Client: The target is the HTH-type transcriptional repressor NsrR.

Target sequence: MISKTAEYALRAVTCLATDTERPASADVLAEKTKVPRRYLTRVLQDLAGQGLVTSRSGPGGGYVLASAPEKVTILDVINAVSPLERINSCPLGLQSHTSLCPLHAELDKAFAATEAAFAGVTIRELLDSTNPIVPLREVAR

Starting minibinder sequence: NNKPGDSPDLIYLKRIFIPIYNKFHRRILAVMERMLKENPSPEGRAEFEAHAAQALRQLQNLIDLVQ

This is the structural model for those sequences.
Amino acid sequence: MISKTAEYALRAVTCLATDTERPASADVLAEKTKVPRRYLTRVLQDLAGQGLVTSRSGPGGGYVLASAPEKVTILDVINAVSPLERINSCPLGLQSHTSLCPLHAELDKAFAATEAAFAGVTIRELLDSTNPIVPLREVAR
Amino acid sequence: NNKPGDSPDLIYLKRIFIPIYNKFHRRILAVMERMLKENPSPEGRAEFEAHAAQALRQLQNLIDLVQ
């Protein structure tokens, strides 16, 4: 399940990926991403705690990506702020159920497929796919 | 499907997510149909219905977040 917090985290990371050399303050990120300031503060703390962003203090400080956008996946960002859940036991808690029923086993396969899909997409790929007005770049996709 | 005003990030996520949702929605419905045919007892049907409702709610939650 993708949370609102995970959406906000992807907006913040994508924004930072547009300029990996220049730190962005929380105020600049809030303005560019339209993420409410209180959520942005938590998102940036979670991302920093997982090593996806680095904060720099002092004049001209702010946040930068800790790794190149080509090395960070959508799944990395989601797991840093709102990890996807998996199903490993009967969700109804029935004592006679020692394994997943066929319905919940199939649902867990959907969660696994979602994880695999997000692990296959980098932040660079996400950024390039959401920036269609780059007229000097020809990209075969 | 995309809505007017969706951010570009959300549009890309929907393109990844919708095929997964559609595939597993069909697979879950097929499992439900099979289990209904194989569960003749009243308590078996009640337990099946509880599991089916839960599974469908969780599957729907996957798509609701990317609206």
């Amino acid at each position: 399940m993708i949370s609102k917090t995970a959406e906000y985290a992807l907006r913040a990371v994508t924004c930072l990926a547009t300029d990996t050399e220049r730190p962005a303050s929380a105020d600049v990120l809030a303005e560019k991403t339209k993420v409410p300031r209180r959520y942005l503060t938590r998102v940036l703390q979670d991302l920093a705690g997982q090593g996806l962003v680095t904060s720099r203090s002092g004049p001209g400080g702010g946040y930068v990506l800790a790794s190149a956008p080509e090395k960070v996946t959508i799944l990395d960002v989601i797991n840093a702020v709102s990890p996807l859940e998996r199903i490993n036991s009967c969700p109804l808690g029935l004592q006679s159920h020692t394994s997943l029923c066929p319905l919940h086993a199939e649902l867990d396969k959907a969660f696994a497929a979602t994880e695999a899909a997000f692990a296959g997409v980098t932040i660079r790929e996400l950024l390039d796919s959401t920036n269609p007005i780059v007229p000097l770049r020809e990209v075969a996709r | 499907n995309n809505k007017p005003g969706d951010s570009p990030d959300l549009i890309y996520l929907k393109r990844i997510f919708i095929p997964i949702y559609n595939k597993f929605h069909r697979r879950i419905l097929a499992v439900m149909e099979r289990m209904l045919k194989e569960n003749p007892s009243p308590e078996g049907r009640a337990e099946f219905e509880a599991h089916a409702a839960q599974a469908l709610r969780q599957l729907q939650n996957l798509i609701d977040l990317v609206q």

Consultant: All the structures and binding outcomes here are computed predictions, not measurements.

Client: The first trial changes binder Asp9 to Ile, in helix 1. Its original contacts are unknown, since the starting design cannot be placed reliably on the target. Summarise the binding consequence.

Consultant: Greatly enhanced binding is predicted, and this variant becomes the incumbent. Ile9 nestles against target Glu7, Leu10, Arg11, Thr14 and Leu126. A hydrophobic side chain probably suits these leucines and their neighbours' carbon atoms, whereas aspartate would be costly to bury, especially near target Glu7.

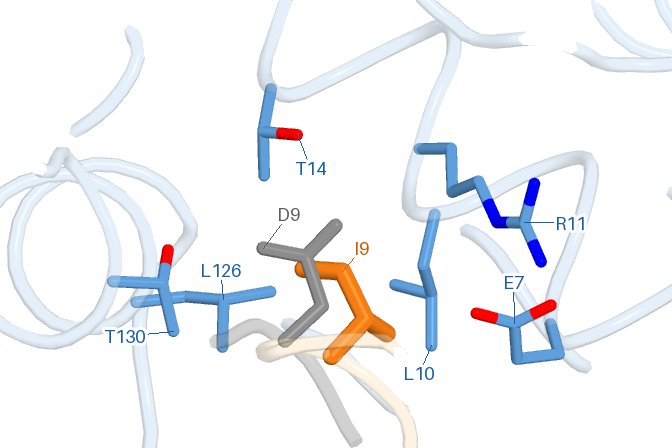
Binder Asp9 to Ile, old side chain gray and new orange, with target Glu7, Leu10, Arg11, Thr14, Leu126 and Thr130 in blue. These views use one predicted model apiece and draw its polar contacts as dashes; the discussion ignores those that don't recur across predictions.

Client: Binder Met32, in helix 1, grazes target Leu103. Does Met32 to Arg raise binding?

Consultant: It does in the prediction, so Arg32 joins Ile9 in the incumbent. Arginine also only grazes target Leu103, while binder Leu10 gains contact with target Glu7. The local contacts don't explain the improvement.

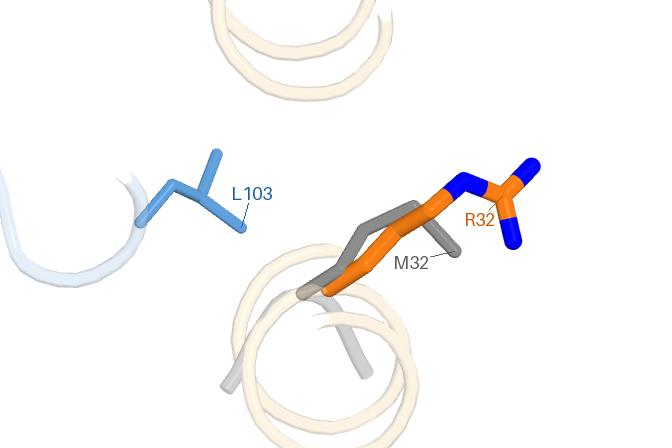
Binder Met32 to Arg, with target Leu103.

Client: Binder Ile11, in helix 1, has no consistent target contact. If we swap Ile11 to Arg, does the binder hold on any differently?

Consultant: Not really; the modelled hold is similar, and the incumbent stays. Arginine finds no lasting partner either, which probably explains the tolerance. Binder Leu10 loses its contact with target Glu7 at no evident cost.

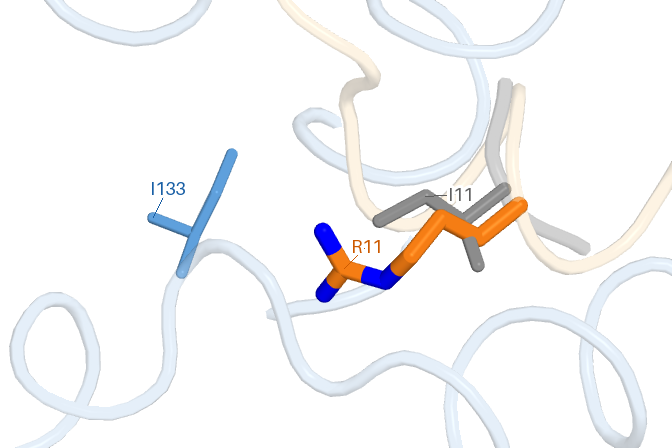
Binder Ile11 to Arg, with target Ile133.

Client: Binder Val31, in helix 1, rests against target Pro102, Leu103 and Glu106. What is the expected outcome of Val31 to Gln?

Consultant: Probably unchanged binding, so valine stays. Gln31 keeps target Pro102 and Leu103 but loses Glu106, while binder Gln54 and Ala55 pick up target His104. These shifts may offset one another.

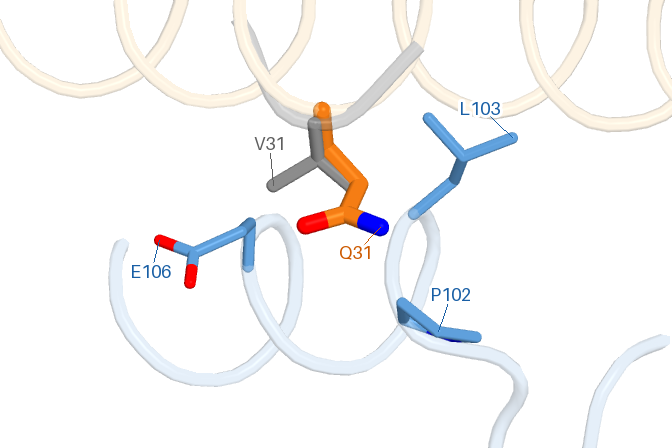
Binder Val31 to Gln, with target Pro102, Leu103 and Glu106.

Client: Binder Leu59, in helix 2, leans on target Leu107. Choose one label for Leu59 to Val: beneficial, detrimental or neutral.

Consultant: Detrimental, by prediction, so leucine stays. Valine scarcely reaches target Leu107, suggesting that it is too short for this hydrophobic contact. Binder Tyr21 gains target Ala110 and Phe111, but binder Phe17 and Ile20 both lose target Thr114.

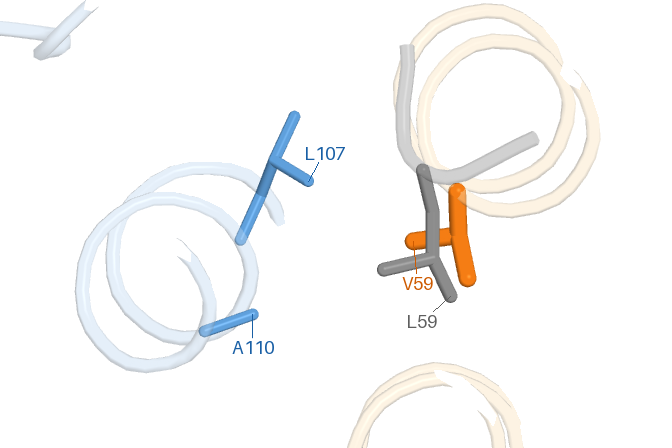
Binder Leu59 to Val, with target Leu107 and Ala110.

Client: Binder Leu65, in helix 2, contacts target Ile2. Summarise the consequence of Leu65 to Phe.

Consultant: Essentially unaltered predicted binding, and the incumbent stands. The ring meets the same target Ile2, so its extra bulk apparently adds little.

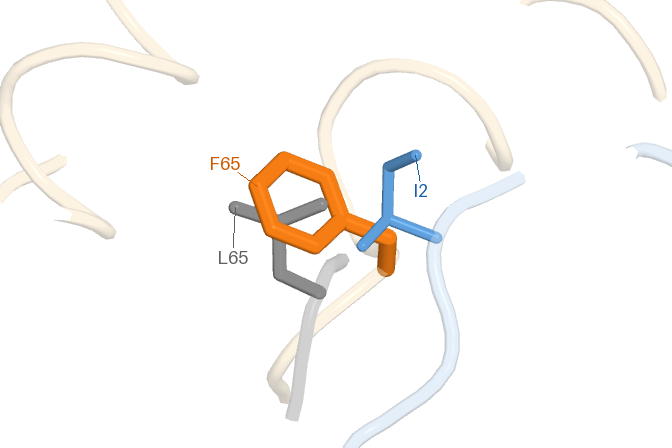
Binder Leu65 to Phe, with target Ile2.

Client: Binder Gln58, in helix 2, lies against target Leu107. Say whether Gln58 to Arg raises binding.

Consultant: It doesn't; computed binding is flat, and glutamine stays. Arginine keeps target Leu107, adds Ile87 and forms a salt bridge with target Glu85. The cost of stripping water from the charges and restraining a flexible side chain may cancel the benefit.

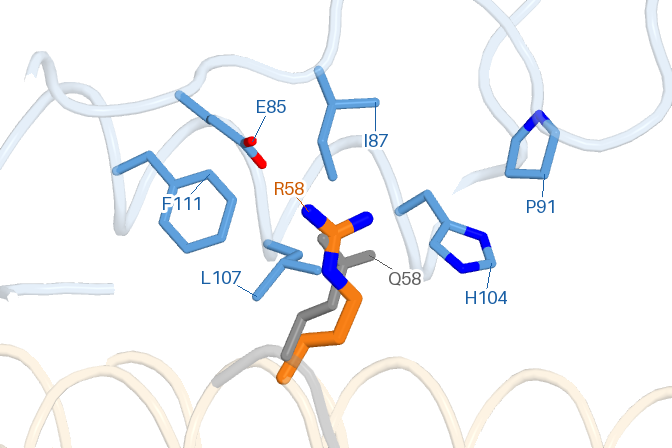
Binder Gln58 to Arg, with target Glu85, Ile87, Pro91, His104, Leu107 and Phe111.

Client: Binder Phe24, in helix 1, sits against target Lys109 and Ala110. If we swap Phe24 to Ile, does the hold change?

Consultant: Yes, it is predicted to weaken greatly, so the mutation is dropped. Isoleucine touches target Glu106 and Ala110, leaving Lys109. Binder Glu47 gains target Leu94, but binder Ile9 loses target Glu7 and Leu126, and binder Ile20 loses target Thr114. Replacing the flat ring may disturb how the whole helix sits.

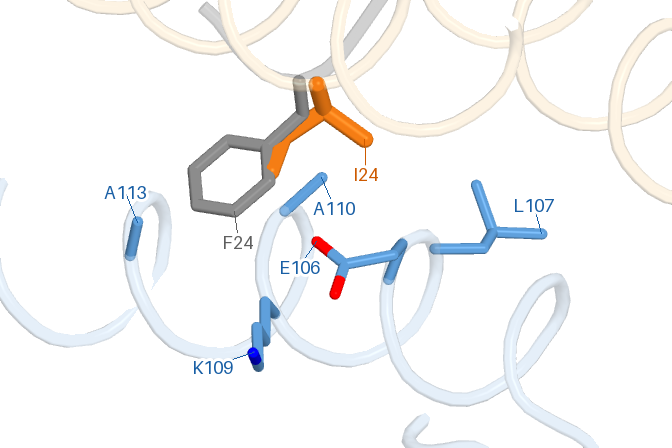
Binder Phe24 to Ile, with target Glu106, Leu107, Lys109, Ala110 and Ala113.

Client: Binder Ile28, in helix 1, presses on target Leu107. What is the expected outcome of Ile28 to Ala?

Consultant: Probably diminished binding, so isoleucine stays. Alanine loses target Leu107 and only brushes Leu103. Binder His51 gains target Leu94, but binder Phe17 and Ala52 lose target Phe118 and Leu103, respectively. A lone methyl group likely leaves hydrophobic space unfilled.

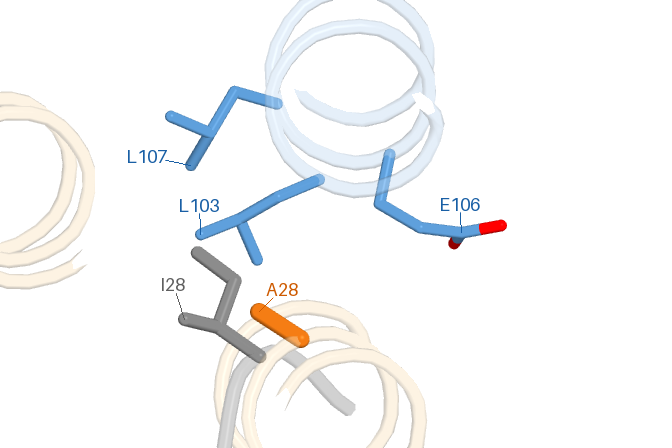
Binder Ile28 to Ala, with target Leu103, Glu106 and Leu107.

Client: Binder Pro8, in helix 1, touches target Thr130. Is Pro8 to Ala beneficial, detrimental or neutral?

Consultant: Neutral in the prediction, leaving the incumbent in place. Alanine still touches target Thr130, so the proline ring seems dispensable, although binder Ile9 loses target Glu7 and binder Tyr12 loses target Ile74.

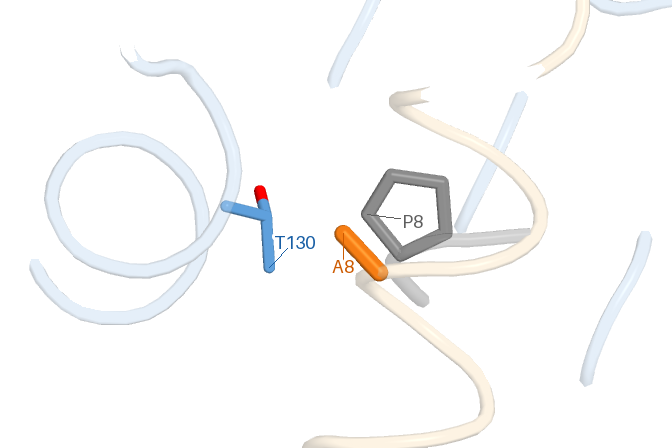
Binder Pro8 to Ala, with target Thr130.

Client: Binder Leu10, in helix 1, rests on target Glu7. Summarise the consequence of Leu10 to Lys.

Consultant: Little change in modelled binding, so leucine stays. Despite its opposite charge, lysine only skims target Glu7, while binder His51 gains target Leu94. Close packing at binder position 10 appears to matter little.

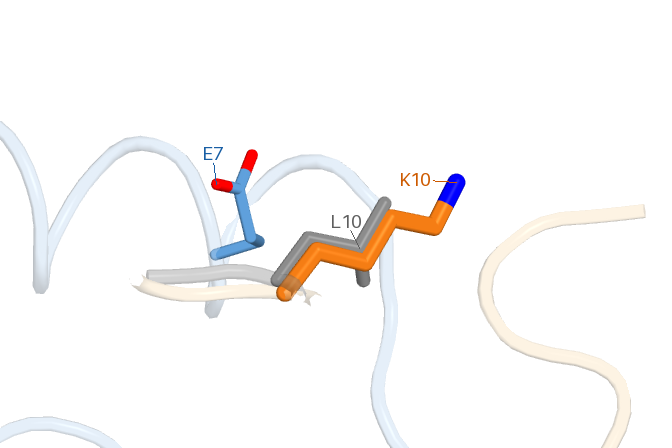
Binder Leu10 to Lys, with target Glu7.

Client: Back at binder Ile28, which contacts target Leu107, does Ile28 to Met raise binding?

Consultant: It doesn't; predicted binding is level, and the incumbent remains. Methionine reaches target Leu103 and Leu107, while binder Ala55 gains target His104 and binder Ala52 loses target Leu103. Set beside alanine, this suggests that the position needs hydrophobic bulk but accepts different shapes.

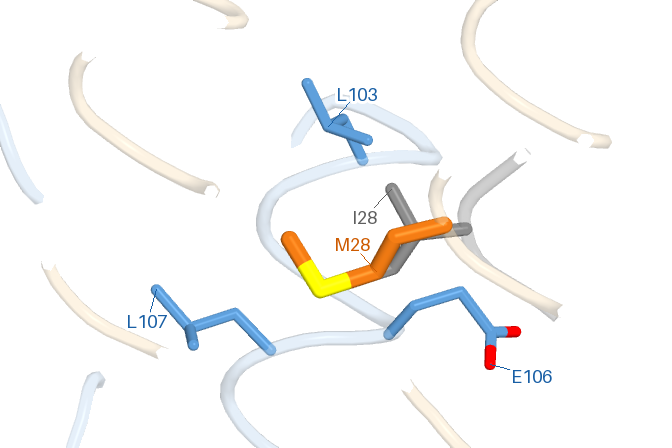
Binder Ile28 to Met, with target Leu103, Glu106 and Leu107.

Client: Binder Glu47, in helix 2, brushes target Gln95. With Glu47 to Gln, does the binder hold on any differently?

Consultant: Not really; it is computed to hold much as before, so glutamate stays. Glutamine makes only glancing contact with target Leu94. The position is probably too peripheral for removing its charge to matter.

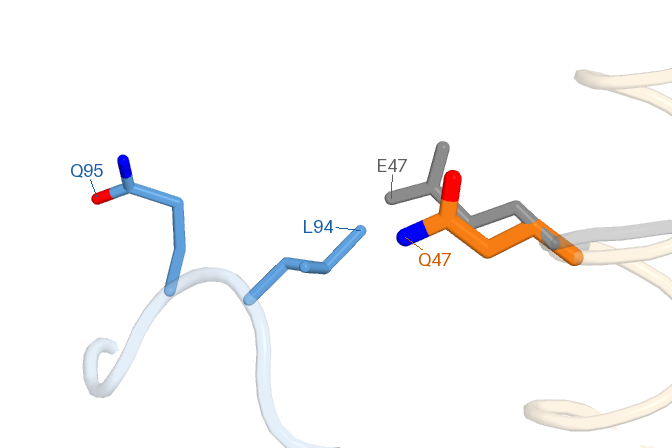
Binder Glu47 to Gln, with target Leu94 and Gln95.

Client: Returning to binder Phe24, against target Lys109 and Ala110, what is the expected outcome of Phe24 to Tyr?

Consultant: Probably unchanged binding, and phenylalanine stays. Tyrosine preserves those contacts, and binder His51 gains target Cys90. Unlike isoleucine, it retains the aromatic ring, which may be the important feature.

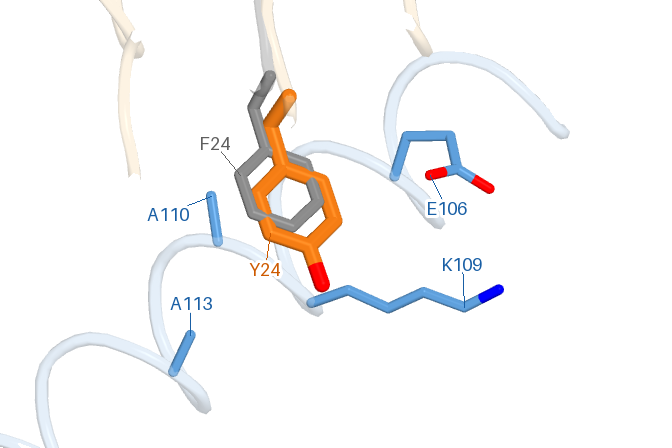
Binder Phe24 to Tyr, with target Glu106, Lys109, Ala110 and Ala113.

Client: At that same contact with target Lys109 and Ala110, label binder Phe24 to Lys: beneficial, detrimental or neutral.

Consultant: Strongly detrimental in the prediction, so the incumbent stands. Lysine still meets target Lys109 and Ala110, but binder Phe17 loses target Thr114 and Phe118, and binder Ile20 loses target Thr114. As with isoleucine, losing the ring seems to loosen packing along the helix. A positive charge near target Lys109 may add to the penalty.

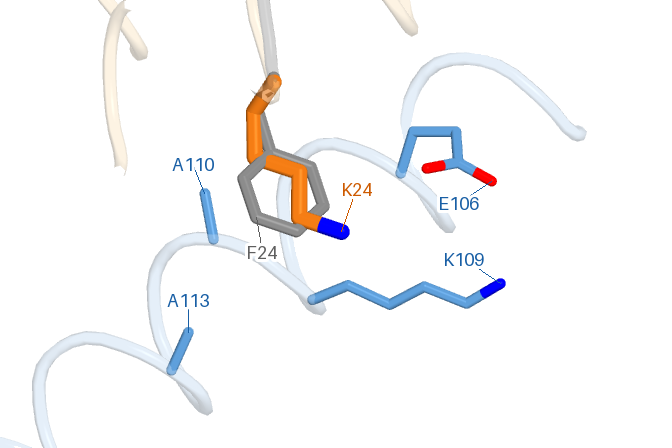
Binder Phe24 to Lys, with target Glu106, Lys109, Ala110 and Ala113.

Client: Binder Phe17, in helix 1, contacts target Ile2, Thr114 and Phe118. Summarise the consequence of Phe17 to Val.

Consultant: Enhanced binding is predicted, and Val17 enters the incumbent. Valine keeps target Ile2 and Phe118 while giving up Thr114. A smaller hydrophobic side chain may fit with less strain, though the contacts alone don't explain the gain.

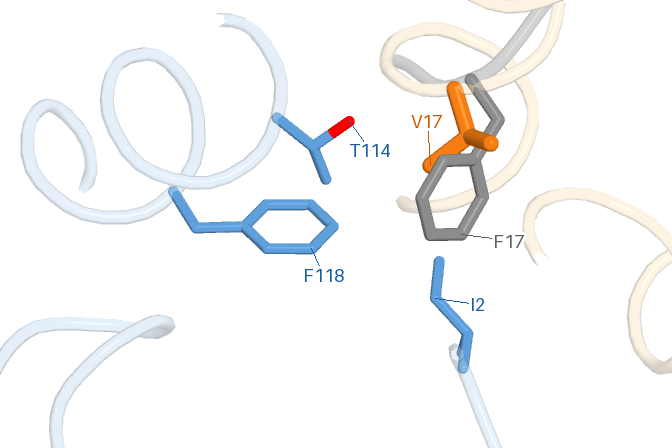
Binder Phe17 to Val, with target Ile2, Thr114 and Phe118.

Client: Which design ranks highest overall?

Consultant: The one combining Asp9 to Ile, Met32 to Arg and Phe17 to Val. Its predicted binding is far better than the starting design's, and its interface is modelled with confidence.

Final sequence: NNKPGDSPILIYLKRIVIPIYNKFHRRILAVRERMLKENPSPEGRAEFEAHAAQALRQLQNLIDLVQ

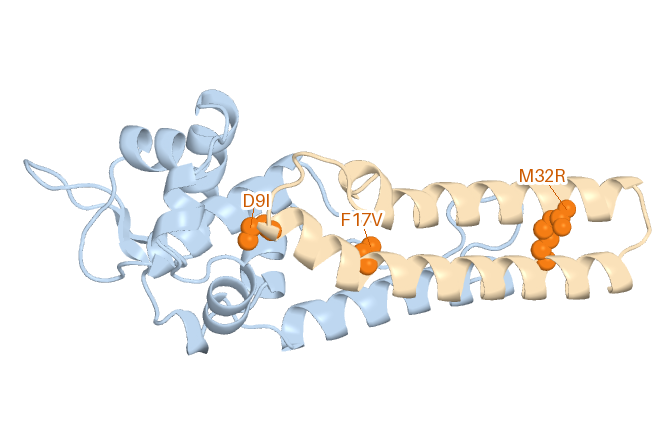
The whole final complex, target pale blue and binder pale orange, with side chains that differ from the start as orange spheres.

Client: What does this target want from a binder?

Consultant: The predictions favor a long, mostly hydrophobic face spread across both binder helices. The clearest preferences on the binder are isoleucine over aspartate at 9, against target Leu10 and Leu126, and an aromatic ring at 24, against target Lys109 and Ala110. Around target Leu107, they favor hydrophobic side chains with enough reach: isoleucine or methionine at binder position 28, and leucine at 59. They also prefer compact valine at binder position 17 and, for unclear reasons, arginine at 32.

In the final model, binder Tyr12 and Leu13 meet target Ile74, binder Ile16 meets target Phe118, and binder Ile20 and Leu62 meet target Thr114. Binder Arg27 forms a salt bridge with target Glu106, and binder Ser7 and Gln54 hydrogen-bond to target Glu7 and His104, respectively. No trial tests these binder positions directly.

The predictions argue against shrinking binder residues 28 or 59, or removing the ring at 24. They show no clear reward for extra bulk at binder position 65 or an added salt bridge at 58, so a new contact alone is not enough reason to keep a mutation.